A phenylalanine, set beside a proline in a loop, is the landmark of this site on a putative NUDIX family hydrolase from Alphaproteobacteria. The starting design, a 64-residue minibinder, lays a β-strand against that pair.

Target sequence: MSDSRRFPAQPLLGVSILCHRGDRVLLVRRGKQPFLGHWSLPGGLVELGETLRAAAERELLEETGVTAHLEGPVDVVDLIERGADGRIDAHFVLAVYTGPHSAGEPRAGDDADATAFVALDDLDALQTTPGTPARIRRLLGAG

Starting binder sequence: MSEIREITYEEKLELKEELREEADGWHYDDLDGLPPPYFEEDGEVVAVIYEEDGKYFIERYPRQ

The two are predicted to dock like this:
Amino acid sequence: MSDSRRFPAQPLLGVSILCHRGDRVLLVRRGKQPFLGHWSLPGGLVELGETLRAAAERELLEETGVTAHLEGPVDVVDLIERGADGRIDAHFVLAVYTGPHSAGEPRAGDDADATAFVALDDLDALQTTPGTPARIRRLLGAG
Amino acid sequence: MSEIREITYEEKLELKEELREEADGWHYDDLDGLPPPYFEEDGEVVAVIYEEDGKYFIERYPRQ
């Protein structure tokens, strides 16, 4: 089934990963539209039968080739998109995991066309997906 | 190649409905690094609507 015009019957679960090494954070660059060439945190949807932790570990490894000592969820974000008629157009719950790099060297693997540890001071110089620098700073700085 | 236009919230609601009626696919993705709603025709992304810093935008992609 490829019919993507259906409104959701239930919330979807996702994960996002803030993997850090010193003052750098691991980012991936999108290899497809929308936002082709923009940098973001690794992440994705939880698959049926996975725990949140397992999904975070899988997405991190698949997209970047690295592992980390992940803790979490350190944050849970509700994303609810409403339509003009009050219908719910989308509903995601995103569990955020964070932790230090443990093994592997960054290598893009999934739909990403690049991955790198990026210094926090360099974030504003990158083309990022909307809201990504603010999210990273909140996760690291608001603590 | 793409065109970006700032839109109002009311325009966002109207454009979402128009794009859903015209496109043969539309999607939402997770919060982290992927845009909220994007629309496809023949397997190609033709538009995305997103929010940044309290403002709303539509970005349109030329069709091939």

All structures and binding outcomes here are computed predictions, with no experiment behind them.

At the start, binder Val48 covers that pair, target Pro34 and Phe35, with binder Tyr38, Val45, Tyr50 and Tyr61 gathered around the same loop. On the binder's first helix, Lys12, Lys16 and Arg20 form salt bridges with an acidic patch, target Glu81 and Asp89. Each variant is compared with the parent sequence, meaning the best design so far, and every edit is to the binder.

Problem: Is L31F expected to increase the binder's affinity for the target?

Solution: No; essentially no change is expected. Binder Leu31, in a loop, has no steady partner, while the phenylalanine lies against target Val28, Arg30, Asp111 and Ala112. Added contact need not improve a design, and the parent sequence stays.

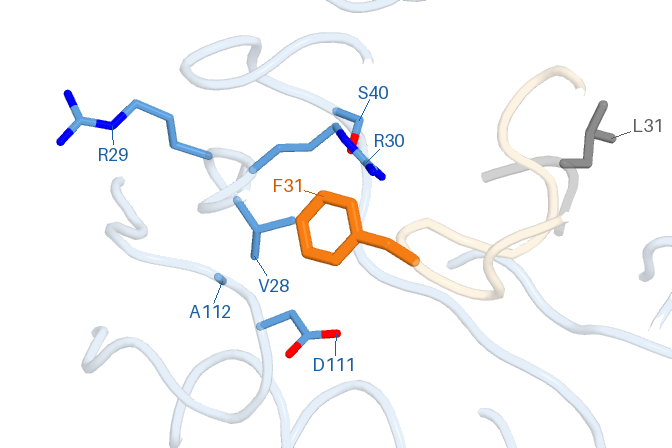
L31F near target Val28, Arg30, Asp111 and Ala112, with the old side chain gray, the new one orange and target residues blue. Here and below, any dashes link polar atoms that lie close in one sampled model; the text goes by what most predictions agree on, which may be fewer bonds.

Problem: In which direction is K16H/Y28R predicted to shift affinity?

Solution: Downward; affinity likely drops. Binder Lys16 pairs with target Glu81 and Asp89 and hydrogen-bonds to the Arg82 backbone, while binder Tyr28, on strand 2, rests on the same acids, Ala90 and Phe92. The variant cannot be placed reliably. A shorter, mostly neutral histidine or the missing tyrosine ring could be responsible.

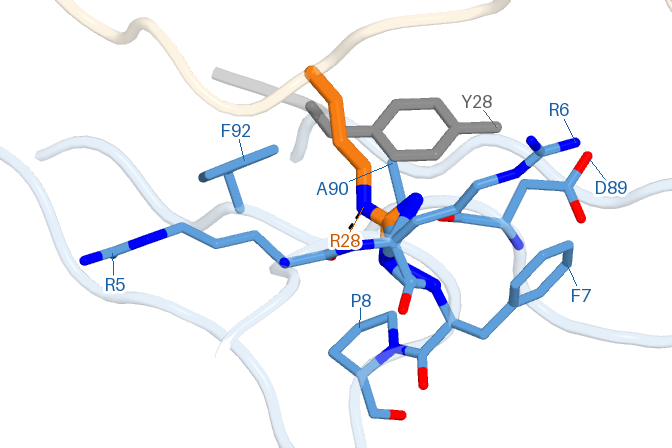
Y28R with target Arg5, Arg6, Phe7, Asp89 and Phe92.

Problem: Suppose Y28I/Y50V were present. Would this become a poorer binder?

Solution: Yes, a poorer one is predicted. Besides the Tyr28 ring, the binder loses that of Tyr50, on strand 4, which meets target Phe35 and Pro130. No dependable pose emerges. Smaller, branched side chains may fail to span these surfaces, though neither edit is tested alone.

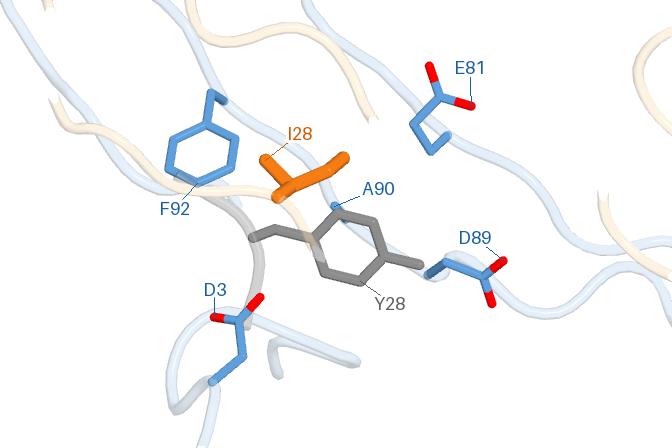
Y28I with target Glu81, Asp89, Ala90 and Phe92.

Problem: If we swap in A23G/L31F/E52G, does the binder hold onto the target any differently?

Solution: Yes, it is predicted to lose hold. Binder loop residues Ala23 and Leu31 have no regular partners, and Glu52, on strand 4, touches target Pro130. The new contacts are uncertain. Since L31F alone is neutral, suspicion falls on the glycines, which may loosen the backbone.

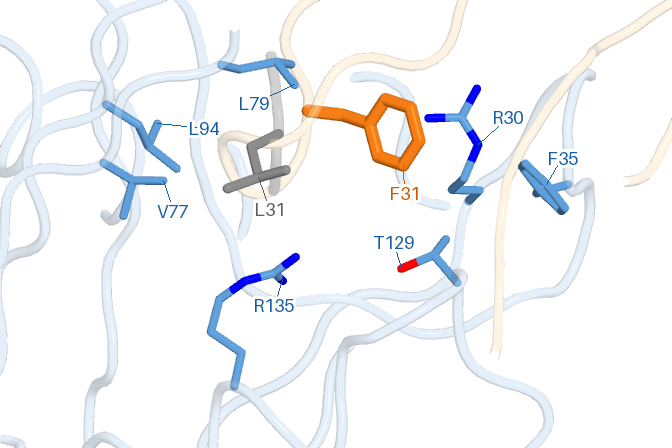
L31F with target Arg30, Phe35, Leu79 and Leu94.

Problem: Would G33Y hurt how this binder sticks to the target?

Solution: Yes, it's predicted to hurt. Binder Gly33 only grazes target Arg135, and the variant has no trustworthy pose. The loop may need glycine's backbone freedom, or may lack room for a ring.

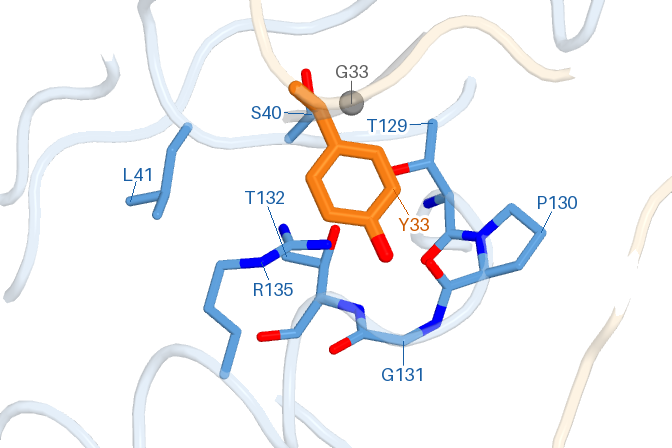
G33Y with target Ser40, Leu41, Thr129 and Arg135.

Problem: Is A23L/L34Y expected to increase affinity?

Solution: No; about the same affinity is expected. Neither binder loop position steadily engages the target in the parent sequence, so there may be little to lose. The variant's placement is too doubtful to say more.

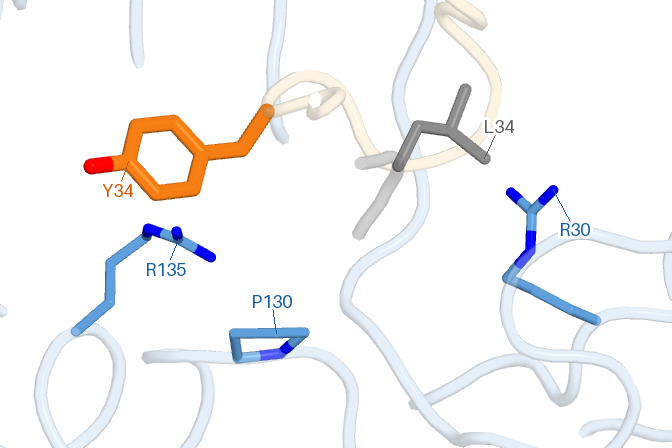
L34Y with target Arg30, Pro130 and Arg135.

Problem: Which way is A23L/L31Y predicted to move affinity?

Solution: Neither way; affinity is likely unchanged. Binder position 23 still finds no partner. The new Tyr31 reaches target Arg30 and Asp111, and binder Leu34 picks up target Leu79. Again a ring at position 31 adds contact without evident benefit, and the edits are dropped.

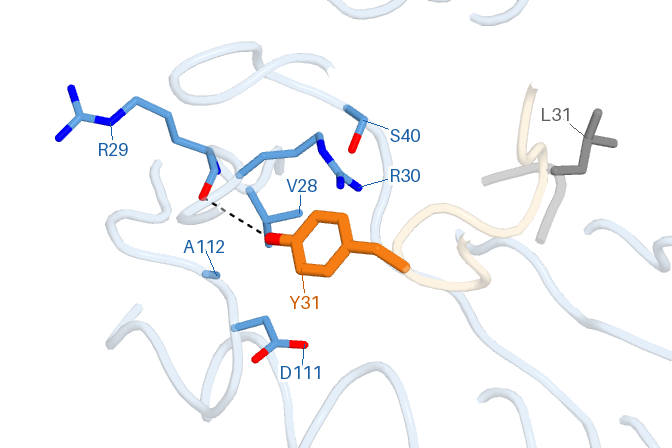
L31Y with target Val28, Arg30 and Asp111.

Problem: Suppose the binder carried K16L/P35I. Would it bind more poorly?

Solution: No, it is modelled as about as good as before. Leucine cannot keep binder Lys16's salt bridges to target Glu81 and Asp89, and binder loop residue Pro35 has no lasting contact to lose. With the new pose unresolved, contacts do not explain this tolerance. The parent sequence stays.

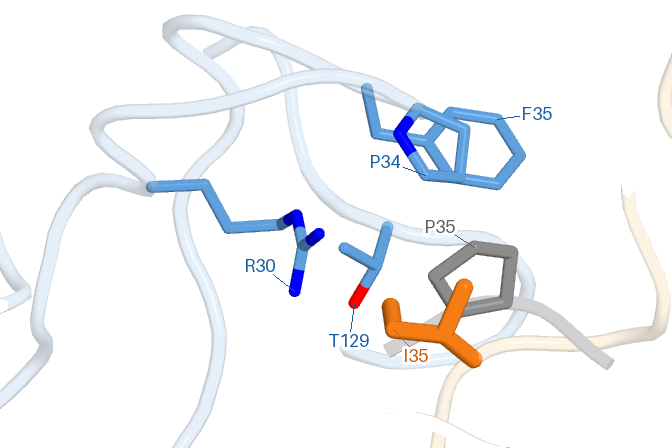
P35I with target Arg30, Pro34, Phe35 and Thr129.

Problem: If we swap in V45L, does the binder's hold change?

Solution: Yes, it is expected to weaken. Binder Val45, on strand 4, sits against target Gln33 and Pro34; where leucine would sit is unclear. Valine's compact β-branched shape may suit both the strand and this contact better.

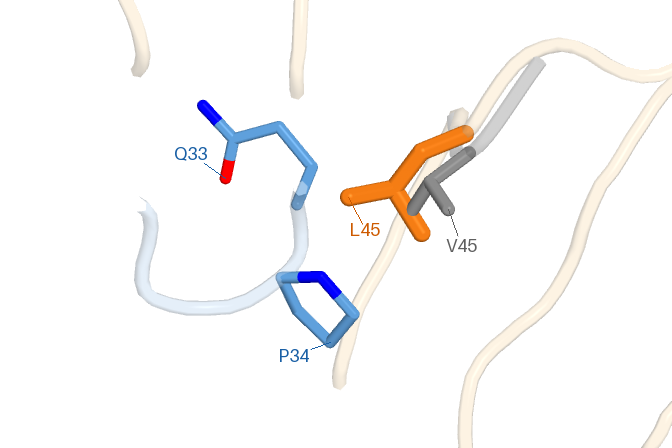
V45L with target Gln33 and Pro34.

Problem: Would A23M/L31I hurt how the binder sticks?

Solution: No, it is actually predicted to help. Binder Met23, like the alanine, has no steady contact, and Ile31 merely brushes target Gly44 and Leu45. Binder Glu17 even approaches the like-charged target Asp89. These contacts do not explain the gain, but both edits enter the parent sequence.

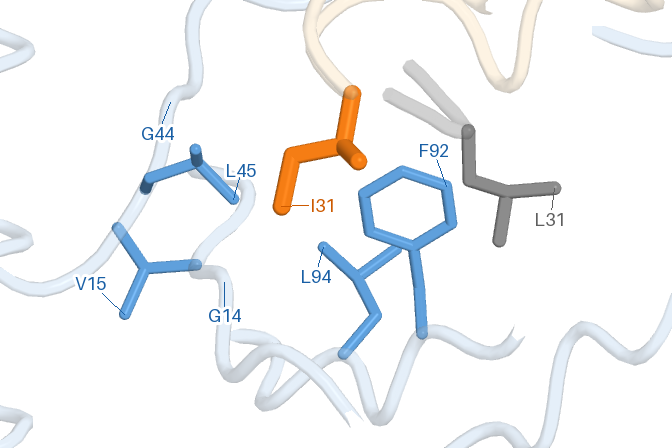
L31I with target Gly44, Leu45, Phe92 and Leu94.

Problem: Is H27N/Y50I expected to raise affinity?

Solution: No; a large decrease is expected. Binder His27, on strand 2, touches target Ser4, and binder Tyr50 lies across target Phe35 and Pro130. The variant has no reliable pose. Both variants lacking Tyr50 fare badly, suggesting that its ring matters, although each carries a second edit.

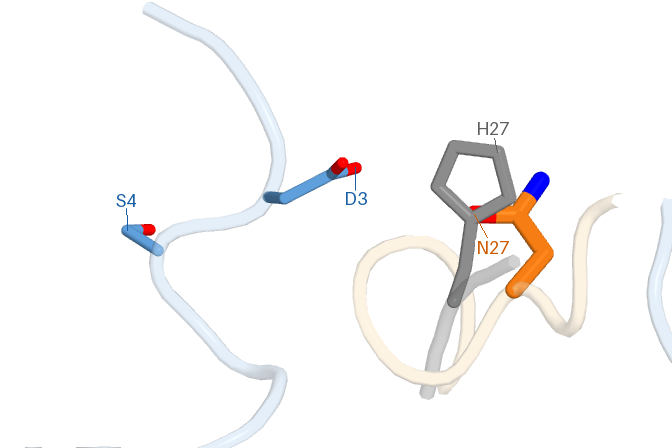
H27N with target Asp3 and Ser4.

Problem: In which direction is V48I predicted to shift affinity?

Solution: Downward; affinity likely drops sharply. Binder Val48, on strand 4, nestles against target Pro34 and Phe35, whereas the isoleucine variant cannot be positioned with confidence. Such a cost for one added methylene suggests a very tight fit.

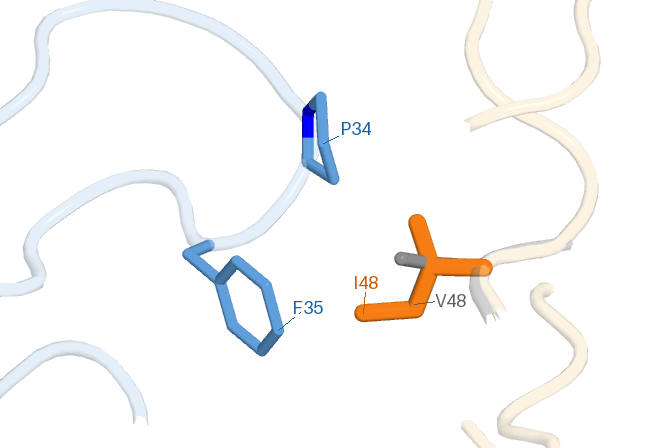
V48I with target Pro34 and Phe35.

Problem: Suppose D30Q/P35L were present. Would this become a poorer binder?

Solution: No, a better one is predicted. Binder loop residue Asp30 sits near another negative charge, target Asp111; Gln30 instead lies on target Leu79, Phe92 and Leu94. Binder Leu35 reaches target Leu79, Glu81, Ala90 and Phe92, where proline had no stable partner. Relieving repulsion and covering this hydrophobic patch may both contribute.

The pose also shifts. Binder Trp26 gains a backbone hydrogen bond to target Arg6, binder His27 a hydrogen bond to target Asp3, and binder Asp29 a salt bridge with target Arg5, while binder Arg20 leaves target Phe7. Both edits are carried forward.

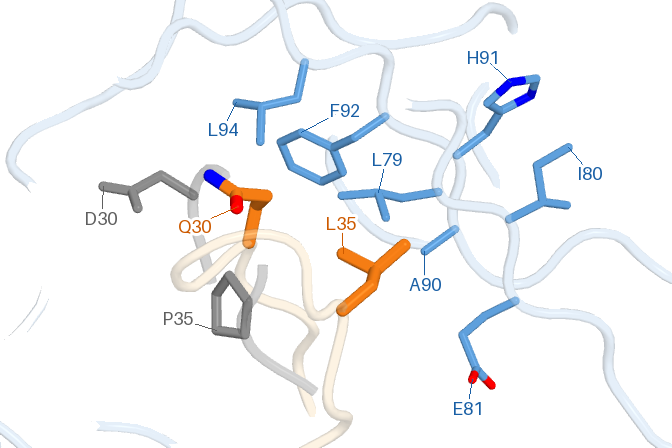
D30Q/P35L with target Leu79, Glu81, Ala90, Phe92 and Leu94.

Problem: If we swap in W26Y/G33E, does the binder hold on any differently?

Solution: Yes, its predicted hold is far weaker. Binder Trp26, on strand 2, covers target Arg6 and Phe7, and binder Gly33 skims target Leu79, Leu94 and Arg135. The new arrangement is uncertain. A smaller ring may cover less, and glutamate may crowd a position that already fares poorly as tyrosine.

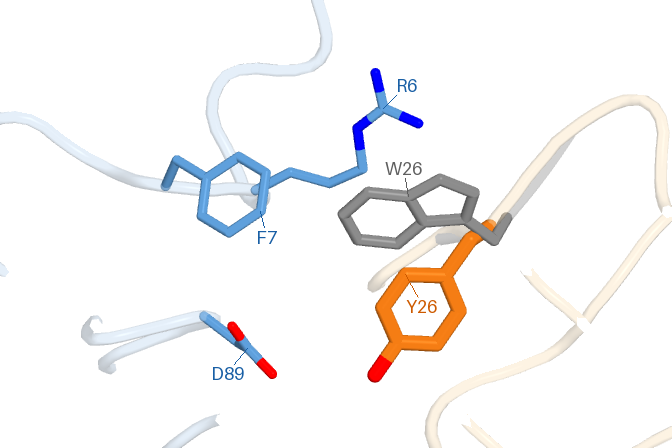
W26Y with target Arg6, Phe7 and Asp89.

Problem: Would P37V hurt how the binder sticks?

Solution: No, it is expected to help. Binder position 37, on strand 3, has no steady target contact before or after, but the preceding loop rearranges. Binder Ile31 trades target Thr129 for Pro34, and binder Asp32 trades a hydrogen bond to Thr129 for a salt bridge with target Arg135. Binder Leu34 gains target Phe35, while binder Leu35 loses target Glu81. Valine restores a backbone NH and suits strands, so the benefit is plausibly indirect. The edit joins the parent sequence.

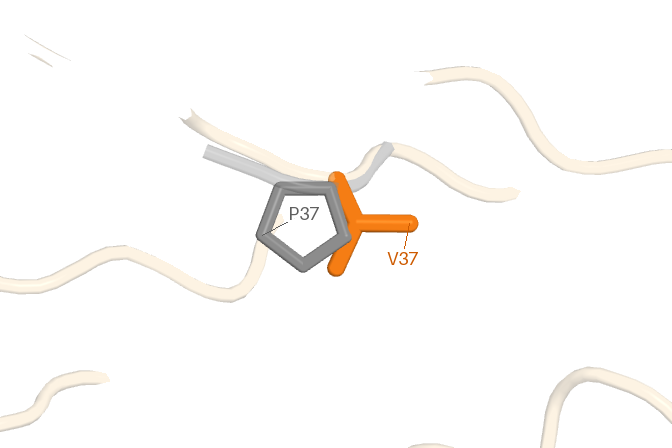
P37V, with no target residue near enough to draw.

Problem: Is Q30M/L35V/E52S expected to increase affinity?

Solution: Yes, an increase is expected. Binder Met30 keeps glutamine's contacts with target Leu79, Phe92 and Leu94 and adds Gly14. Binder Val35 retains target Leu79 and Phe92 but gives up Ile80 and Ala90, and binder Ser52 only skims target Pro130 and Gly131, where glutamate packed.

Elsewhere, binder Tyr28 meets target Arg6, binder Asp29 pairs with target Arg30, and binder Asp32 hydrogen-bonds to target Ser16 while leaving Ser40. Binder Ile31 lets go of target Pro34 and Phe35. Methionine plausibly suits the hydrophobic patch better than an amide, but no single edit can be credited. All three are kept.

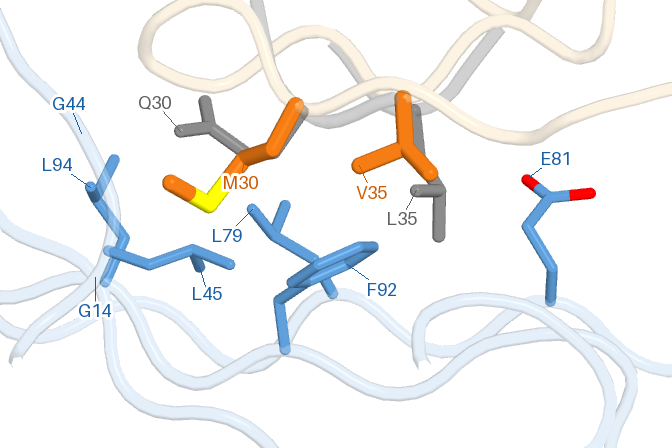
Q30M/L35V with target Gly14, Leu79, Phe92 and Leu94.

Problem: Which way is L13Q predicted to move affinity?

Solution: Neither way; it likely stays about the same. On the binder's first helix, glutamine lies against target Gly83 and Ala84 as leucine does, and adds a hydrogen bond to the Arg82 backbone. Binder Lys16, however, loses its salt bridge with target Glu81. The changes may cancel, and Leu13 stays.

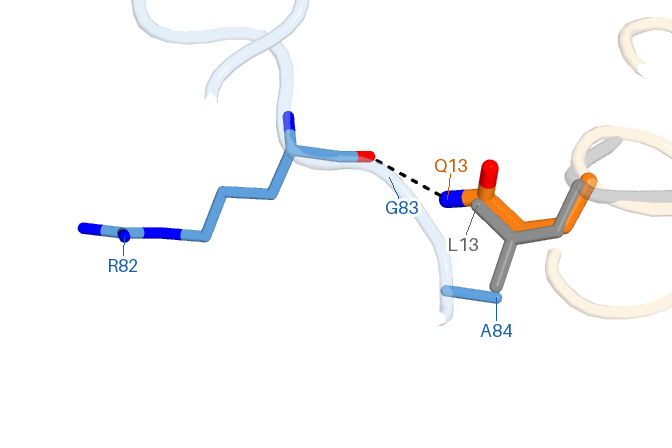
L13Q with target Arg82, Gly83 and Ala84.

Problem: Suppose Y9W/W26E/I31Q were present. Would this become a poorer binder?

Solution: Yes, a far poorer one is predicted. On the binder's helix, Tyr9 grazes target Arg82, while Trp9 has no steady partner. Binder Glu26 forms a salt bridge with target Arg6 but lacks tryptophan's backbone hydrogen bond and its contact with target Phe7. Binder Ile31 rests on target Arg30, which Gln31 only brushes.

Binder Asp32 also exchanges contacts at target Ser16 and Arg135 for Ser40 and Thr132, and binder Leu34 leaves target Phe35. The new salt bridge apparently cannot repay these losses, though the blame cannot be divided among the edits.

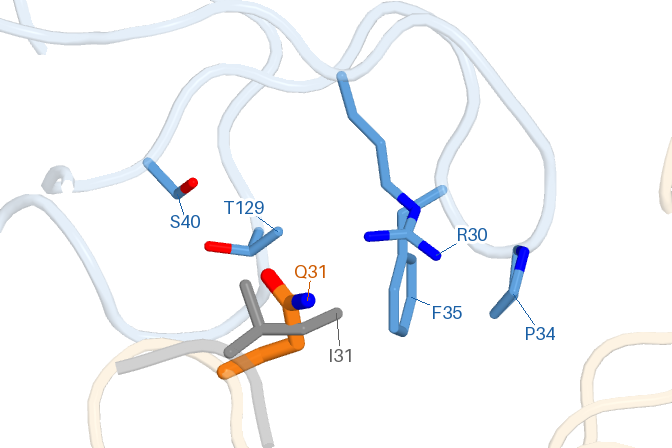
I31Q with target Arg30, Ser40 and Thr129.

The best design overall is the one reached with Q30M/L35V/E52S. Relative to the start it carries A23M/D30M/L31I/P35V/P37V/E52S, and it is predicted to be a far better binder, with a confidently modelled interface.

Final binder sequence: MSEIREITYEEKLELKEELREEMDGWHYDMIDGLVPVYFEEDGEVVAVIYESDGKYFIERYPRQ

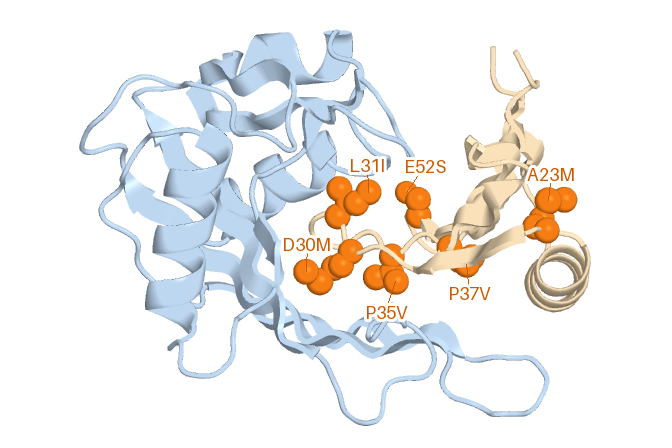
The final complex, with the target pale blue, the binder pale orange and side chains that differ from the start as orange spheres.

The predictions favor a binder that covers two hydrophobic areas. Around the target loop bearing Pro34 and Phe35, they favor compact valines at binder positions 45 and 48, flanked by Tyr38, Tyr50 and Tyr61. Over target Leu79, Phe92 and Leu94, they favor uncharged side chains such as binder Met30 and Val35, with Val37 probably helping to arrange the loop. Binder Trp26 and Tyr28 add aromatic cover around target Arg6.

Complementary charges complete the modelled interface. Binder Lys12, Lys16 and Arg20 face target Glu81 and Asp89, although one variant loses Lys16 without apparent cost, and binder Asp29 and Asp32 face target Arg5, Arg30 and Arg135. The predictions argue against enlarging binder Val45, Val48 or Gly33. Less directly, since those edits come in groups, they discourage replacing the aromatics at binder positions 26, 28 and 50 or leaving an acid at position 30.